The starting design is a 126-residue nanobody, and the prediction cannot place it with confidence anywhere on its target, an XRE family transcriptional regulator. All structures and effects described here come from a structure prediction model and may differ from real binding.

Target: MTLSEFFKSATPDERHRLAAACETSSEYLRHCVAKRRKPSPELARKLCAAEPRFTLAELRPDLWAYNSPNEASS

Starting design: QVQLQESGGGLVMTGGSLRLSCAVSGRTSGLALVAWFRQAPGKEREFVSGMGWVFGTTYSADSVKDRFTISRDKTKNTVYLQMNSLKPEDTAVYYCAAVTPSGFPGRTRPSDYQYWGQGTQVTVSS

Backbone model:
């Protein structure tokens, strides 16, 4: 699941709760959706930790290969 | 800080059902995951089932995914483990665990979790 896919269905409250869990702001996440920013490697990991539907490969395909699943499957 | 308290353990016959509860209190707004682990006598603590705190996405060990269901009461910061078709090999102390985001630890190892309850005993007799 990508941030863009998440934002398509997420309410403002859901966006705020995700941002709070990741120690960031919903506005910063919106900039990532708008592709003005890429989530840092640390933020990508926090997103995956907070929501099991996210994958590192989908959040930062430039940094992670698609054959490296999240540790949630192990 | 976050505090976890399990309840609902007890003695049950093979094939029976039991529901465990985990009351989550304290500063819960930053939690990422809540999960159930279990430890049988002489064995290491093993992952059972977990849930994303923000949206309730669940994940379970293959050995229990057909019989155990994790759920949450959104009005009471309480996480449940519904255990059906219980077997003697399910006998263990069951622990509730939680973690805040601190990078991307795994989700299925005890070392991935910061906060732990005291445990509740489940005994399945034949």

Residues are numbered sequentially along each chain, not by an antibody scheme. Each trial makes one swap in the current lead, the best design so far, which at first is the starting design.

Trial 1. What does lysine in place of Gly106 do? This glycine lies in the binder's CDR3 loop and, with the complex unsettled, has no known partner on the target.

Result: The variant is predicted to bind more weakly and is dropped. Its placement is still uncertain, so contacts cannot explain the loss.

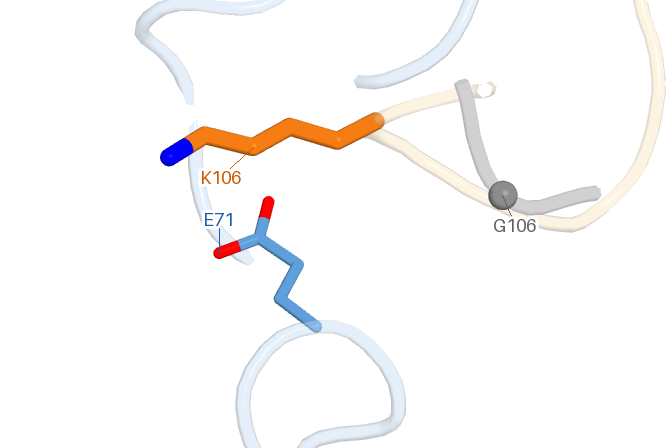
Lysine in place of Gly106 near target Glu71, with the old binder laid onto the new pose (old side chain gray, new one orange, target residues blue). Here and below, any dashes link polar atoms that lie close in one sampled model; the text follows the consensus of the predictions, so the two can differ.

Trial 2. How does leucine in place of Phe104 fare? It exchanges an aromatic ring in the binder's CDR3, with no established contacts, for a branched hydrophobic side chain.

Result: Computed binding goes down, and no reliable pose emerges. Being hydrophobic is apparently not enough to stand in for this ring.

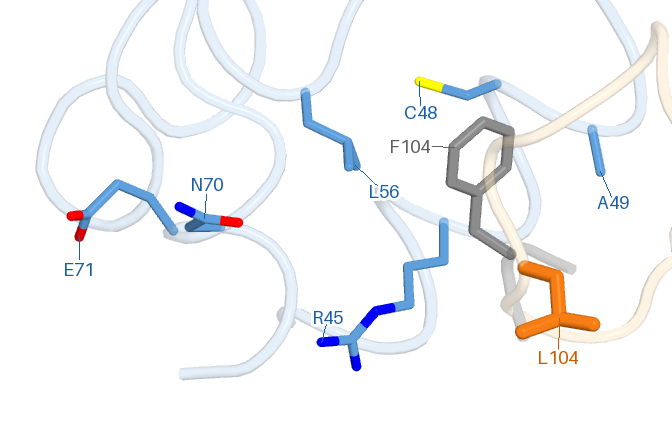
Leucine in place of Phe104, with target Arg45, Cys48 and Ala49.

Trial 3. What about serine in place of Phe104, a small polar group at the same binder position?

Result: Predicted binding is about the same, and the current lead stays. Neither design docks convincingly, so this says little about what the ring might do in a settled interface.

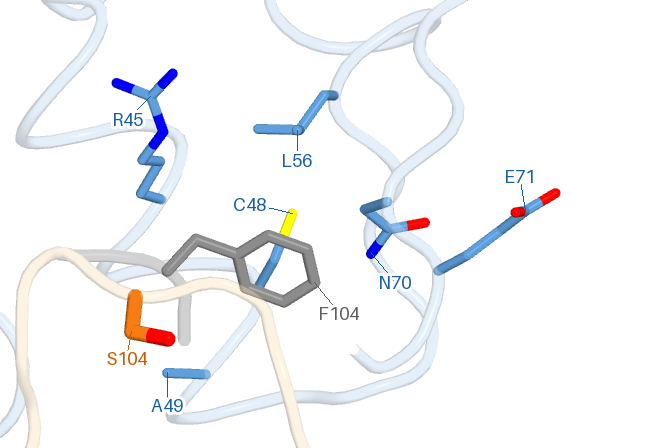
Serine in place of Phe104, with target Arg45, Cys48 and Ala49.

Trial 4. What follows from valine in place of Gly106, which adds a branched side chain to the binder's CDR3?

Result: This is a predicted loss, again without a dependable pose. Valine allows far fewer backbone shapes than glycine, which may matter in this loop.

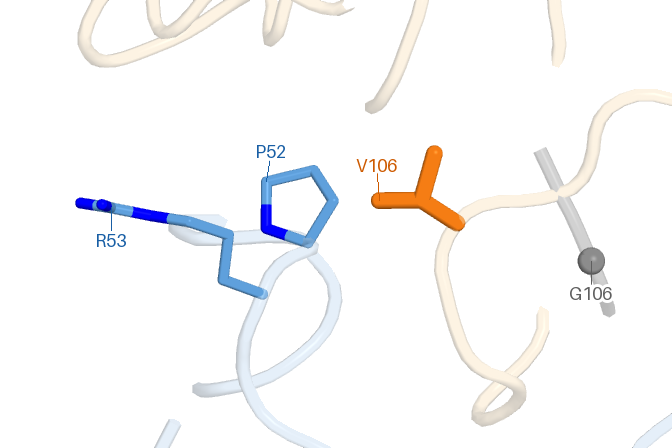
Valine in place of Gly106 near target Pro52 and Arg53, with the old binder laid onto the new pose.

Trial 5. How does the binder respond to methionine in place of Arg107? This CDR3 arginine cannot yet be assigned any contacts, and the swap keeps a long side chain while removing its charge.

Result: The variant is predicted to bind more weakly and remains unplaced. Length alone does not seem to replace arginine.

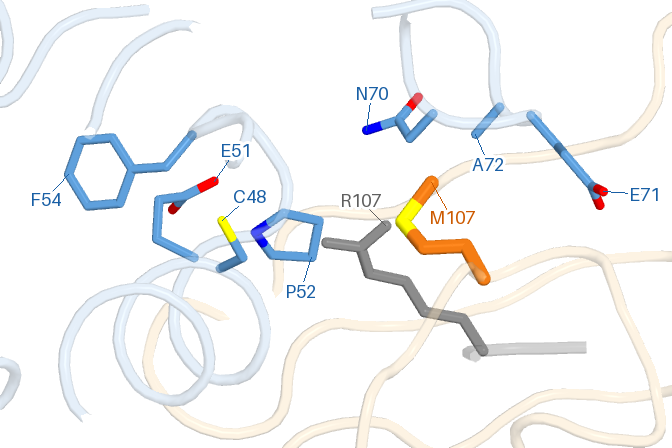
Methionine in place of Arg107, with target Cys48, Glu51, Pro52 and Phe54.

Trial 6. What does serine in place of Gly106, a much smaller addition to the binder than lysine or valine, bring?

Result: Computed binding goes down, and the pose stays unresolved. Charged, branched and small polar side chains all lose here, suggesting that the loop needs glycine's flexibility or lack of bulk.

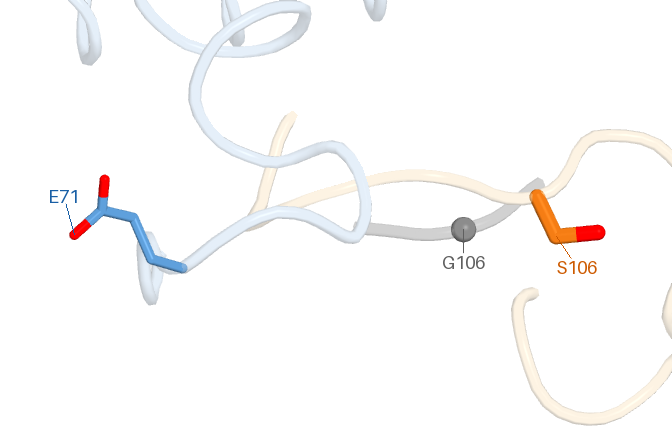
Serine in place of Gly106, with target Glu71.

Trial 7. What happens with valine in place of Arg107, making this binder side chain short and nonpolar?

Result: The swap brings a predicted loss, with no trustworthy contacts to inspect. Like methionine, valine lacks arginine's charge and side-chain hydrogen-bond donors.

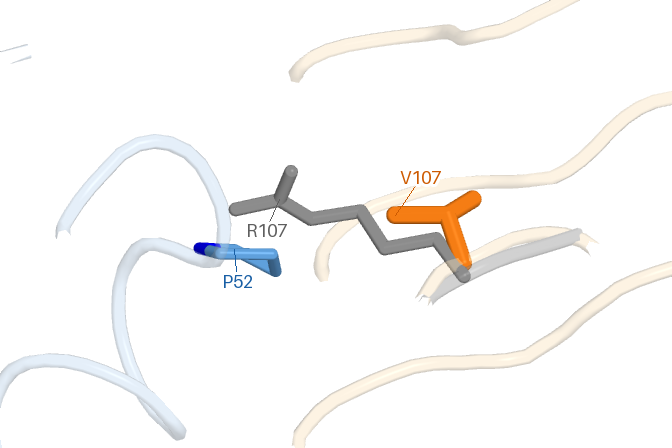
Valine in place of Arg107 near target Pro52, with the old binder laid onto the new pose.

Trial 8. How does phenylalanine in place of Arg107 compare? It gives the binder a flat ring instead of arginine's flat, charged tip.

Result: Weaker binding is predicted, and the complex is still ill defined. A large flat surface appears to be no substitute either.

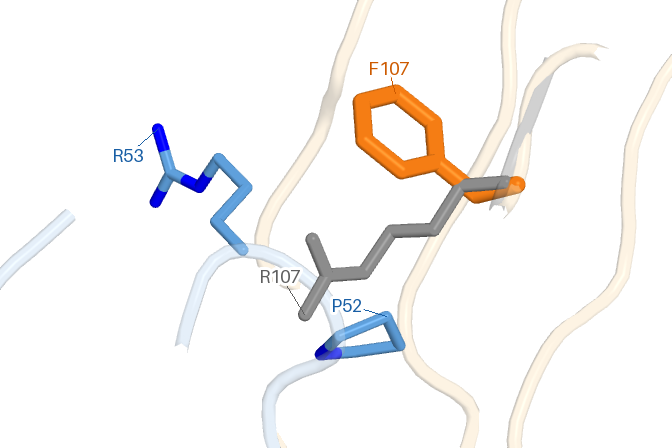
Phenylalanine in place of Arg107 near target Pro52 and Arg53, with the old binder laid onto the new pose.

Trial 9. What is the effect of aspartate in place of Leu33? This puts a negative charge at a hydrophobic position in the binder's CDR1 that has no known target contact.

Result: Computed binding goes down, with the pose still in doubt. The charge might disturb the loop's own packing, though no contacts show this.

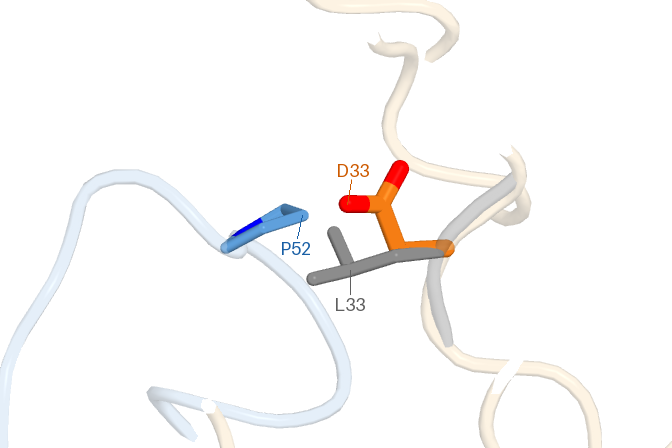
Aspartate in place of Leu33 near target Pro52, with the old binder laid onto the new pose.

Trial 10. What comes of tyrosine in place of Arg107, offering the binder both a ring and a hydroxyl?

Result: It too is predicted to bind more weakly, and finds no definite site. All the uncharged replacements lose, which points to arginine's charge or its ability to donate several hydrogen bonds.

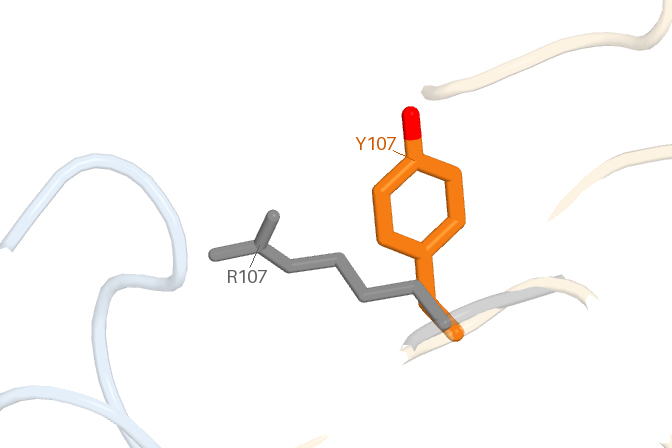
Tyrosine in place of Arg107, with no target residue close enough to be drawn.

Trial 11. What does histidine in place of Phe104, a smaller and more polar ring in the binder's CDR3, do?

Result: The outcome is a predicted loss, and the starting design remains the current lead. With no reliable pose, the cause is unclear.

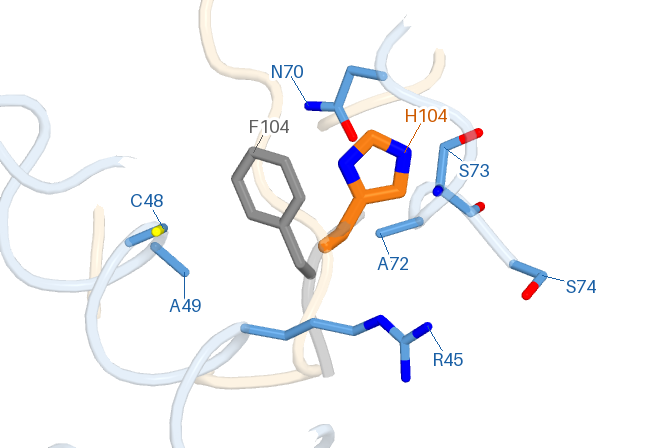
Histidine in place of Phe104, with target Arg45, Cys48 and Ala49.

Trial 12. How does valine in place of Pro101 fare? The proline, with no established contacts, constrains the backbone early in the binder's CDR3.

Result: The variant is predicted to bind more tightly and becomes the current lead. It now takes a defined position, with Val101 resting against Lys46 and Ala49 on a target helix. Valine plausibly suits the alanine's methyl group and the lysine's hydrocarbon stem, and removing proline may also let the loop adjust.

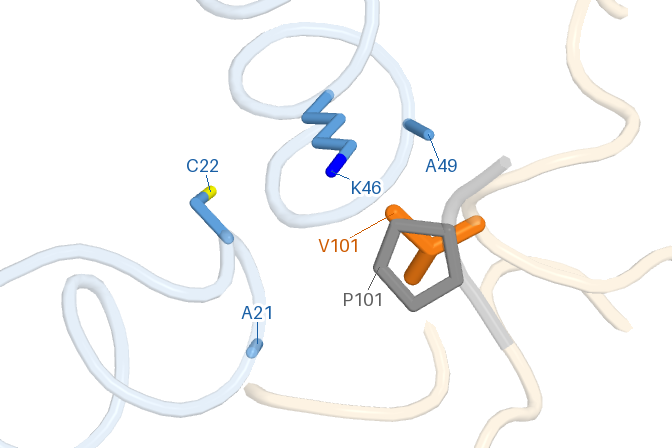
Valine in place of Pro101, with target Ala21, Cys22, Lys46 and Ala49.

Trial 13. What happens with glycine in place of Thr57? In the current lead, this CDR2 threonine hydrogen-bonds to target Glu51 and lies against Glu51, Pro52 and Arg53 in a target loop.

Result: Computed binding goes down sharply, and the binder loses its defined position. Glycine has neither a hydroxyl to offer the glutamate nor a side chain to fill the space, so threonine is probably an anchor. It is kept.

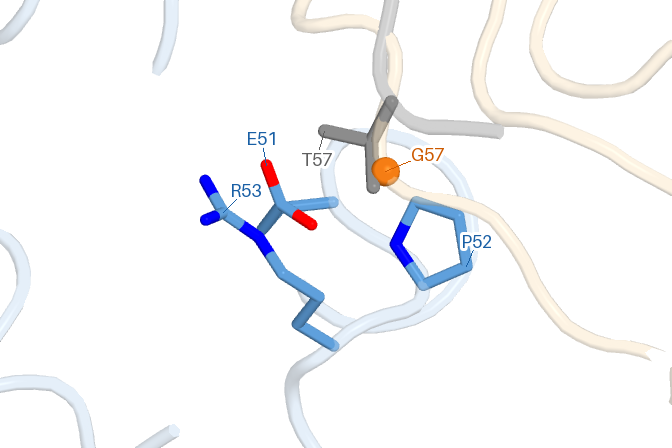
Glycine in place of Thr57, with target Glu51, Pro52 and Arg53.

Trial 14. What does arginine in place of Pro105 do? This proline in the binder's CDR3 makes no consistent contact with the target.

Result: The predicted gain is large, and the variant, which retains Val101, becomes the current lead. Arg105 has no lasting target contact either. However, the backbones of binder Val101 and Phe104 now hydrogen-bond to target Arg45, while binder Phe55 loses its packing against target Glu51. The benefit is likely indirect: without the proline, CDR3 may be able to turn its backbone toward Arg45. Whether arginine itself matters is untested.

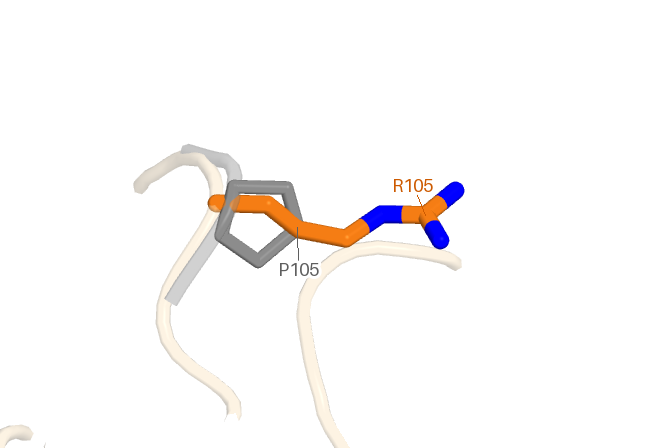
Arginine in place of Pro105, with no target residue close enough to be drawn.

Trial 15. How does tyrosine in place of Phe104 compare with the current lead? The binder's phenylalanine now sits against target Cys48 and Ala49, with its backbone bonded to Arg45, and the swap adds only a hydroxyl.

Result: The variant is predicted to bind more weakly and is set aside. The ring still meets Cys48 and Ala49, but the bond to Arg45 disappears, as do hydrogen bonds from binder Arg107 to the backbone of target Cys48 and Phe54. Binder Val54 picks up a contact with target Ala21. Accommodating the hydroxyl may shift CDR3 enough to break those bonds.

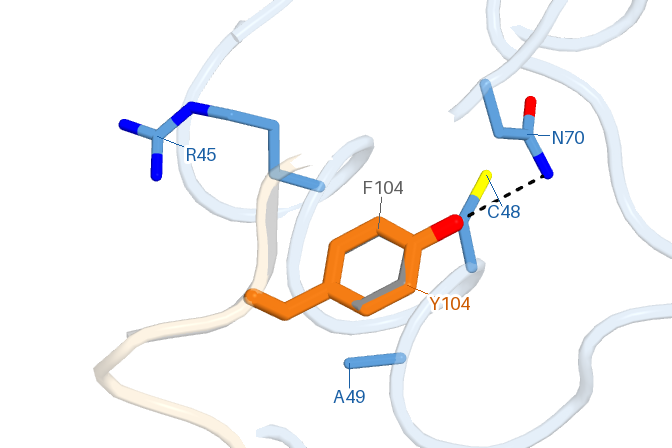
Tyrosine in place of Phe104, with target Arg45, Cys48 and Ala49.

Trial 16. What follows from glutamine in place of Phe104, putting a flexible polar side chain where the binder's ring covers target Cys48 and Ala49?

Result: There is a large predicted loss. Gln104 keeps only the Ala49 contact. Binder Thr57 no longer packs against target Glu51 and Pro52, and binder Arg107 loses its bond to Cys48, although binder Val54 gains packing with target Arg17. The ring seems to brace the interface well beyond its own neighbors.

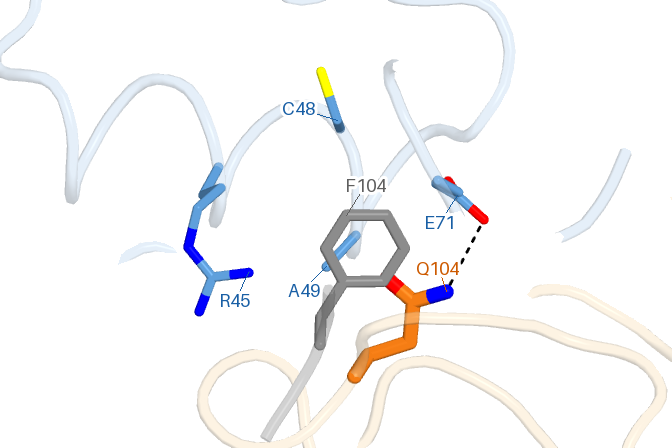
Glutamine in place of Phe104, with target Arg45, Cys48 and Ala49.

Trial 17. What is the effect of serine in place of Val54? This valine in the binder's CDR2 nestles against target Ala50, and its backbone hydrogen-bonds to target Arg17.

Result: The variant is predicted to bind far more weakly, so valine stays. The backbone bond survives but the Ala50 contact goes, suggesting that this small nonpolar contact counts for a lot.

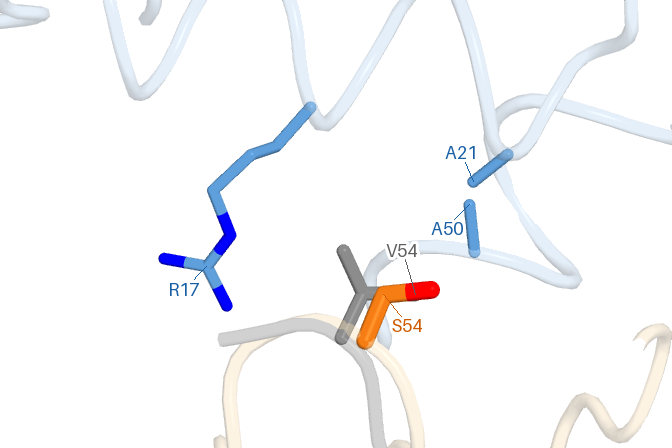
Serine in place of Val54, with target Arg17, Ala21 and Ala50.

Trial 18. What about aspartate in place of Phe104? It brings a negative charge to the binder position that touches target Arg45, Cys48 and Ala49.

Result: Computed binding goes down steeply, and the binder can no longer be placed reliably. Any attraction to Arg45 probably cannot repay trading the ring for a short, charged group on a nonpolar patch.

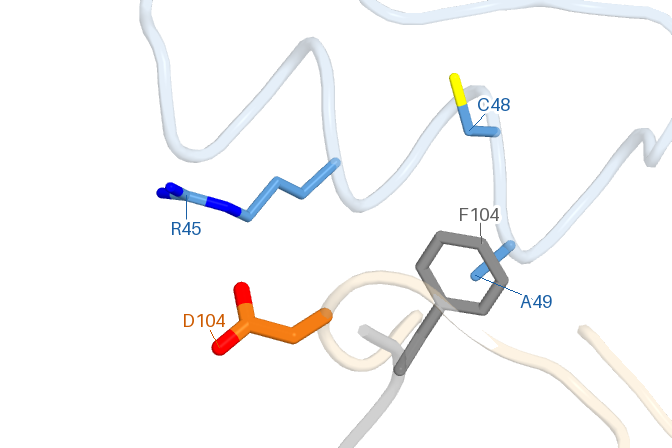
Aspartate in place of Phe104, with target Arg45, Cys48 and Ala49.

Trial 19. How does leucine in place of Phe104, the swap from trial 2, fare now that the binder's ring rests on target Cys48 and Ala49?

Result: The predicted loss is large, and the pose becomes uncertain. Leucine is hydrophobic but smaller and not flat, so shape appears to matter too. Tyrosine, the closest match to phenylalanine, costs least among the replacements tried in this lead.

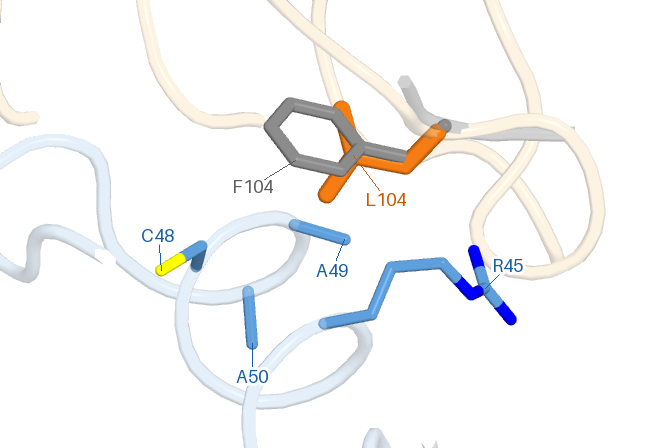
Leucine in place of Phe104, laid onto the earlier design's pose, with target Arg45, Cys48, Ala49 and Ala50.

The best design overall is that of trial 14, with valine in place of Pro101 and arginine in place of Pro105. It is predicted to bind far more tightly than the starting design, and its interface is modelled with moderate confidence.

Final design: QVQLQESGGGLVMTGGSLRLSCAVSGRTSGLALVAWFRQAPGKEREFVSGMGWVFGTTYSADSVKDRFTISRDKTKNTVYLQMNSLKPEDTAVYYCAAVTVSGFRGRTRPSDYQYWGQGTQVTVSS

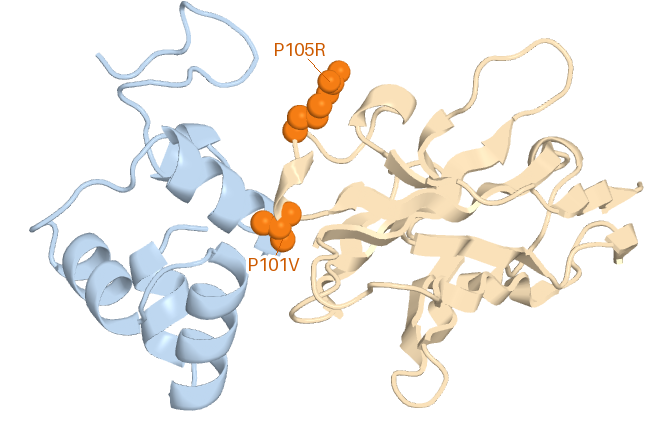
The whole final complex, with the target pale blue, the binder pale orange and the side chains changed from the start as orange spheres.

The predictions favor a binder that covers the target's helical stretch from Arg45 to Ala50 and the loop that follows. In CDR3, that means a compact hydrophobic valine at 101 against target Lys46 and Ala49, phenylalanine at 104 on Cys48 and Ala49, and a backbone able to hydrogen-bond to Arg45. They also favor arginine at binder position 107, where it donates hydrogen bonds to the backbone of target Cys48, Pro52 and Phe54, something the uncharged replacements are poorly equipped to match.

In CDR2, the predictions favor a small nonpolar side chain at 54 against target Ala50, and threonine at 57 to bond with Glu51 and pack along that loop. Other binder contacts are modelled but untested: Phe55 lies against target Phe6, Glu14, Arg17 and Leu18, Tyr59 against Pro52, and CDR1's Ala32 against Ala49. The binder's framework Lys74 sits near the like-charged target Arg17, a possible repulsion.

The predictions argue against proline at binder positions 101 and 105, against serine at 54 or glycine at 57, and against polar, charged or non-aromatic replacements for Phe104 once the interface has formed. On the weaker evidence of unsettled poses, they also favor keeping glycine at 106 and avoiding aspartate at 33.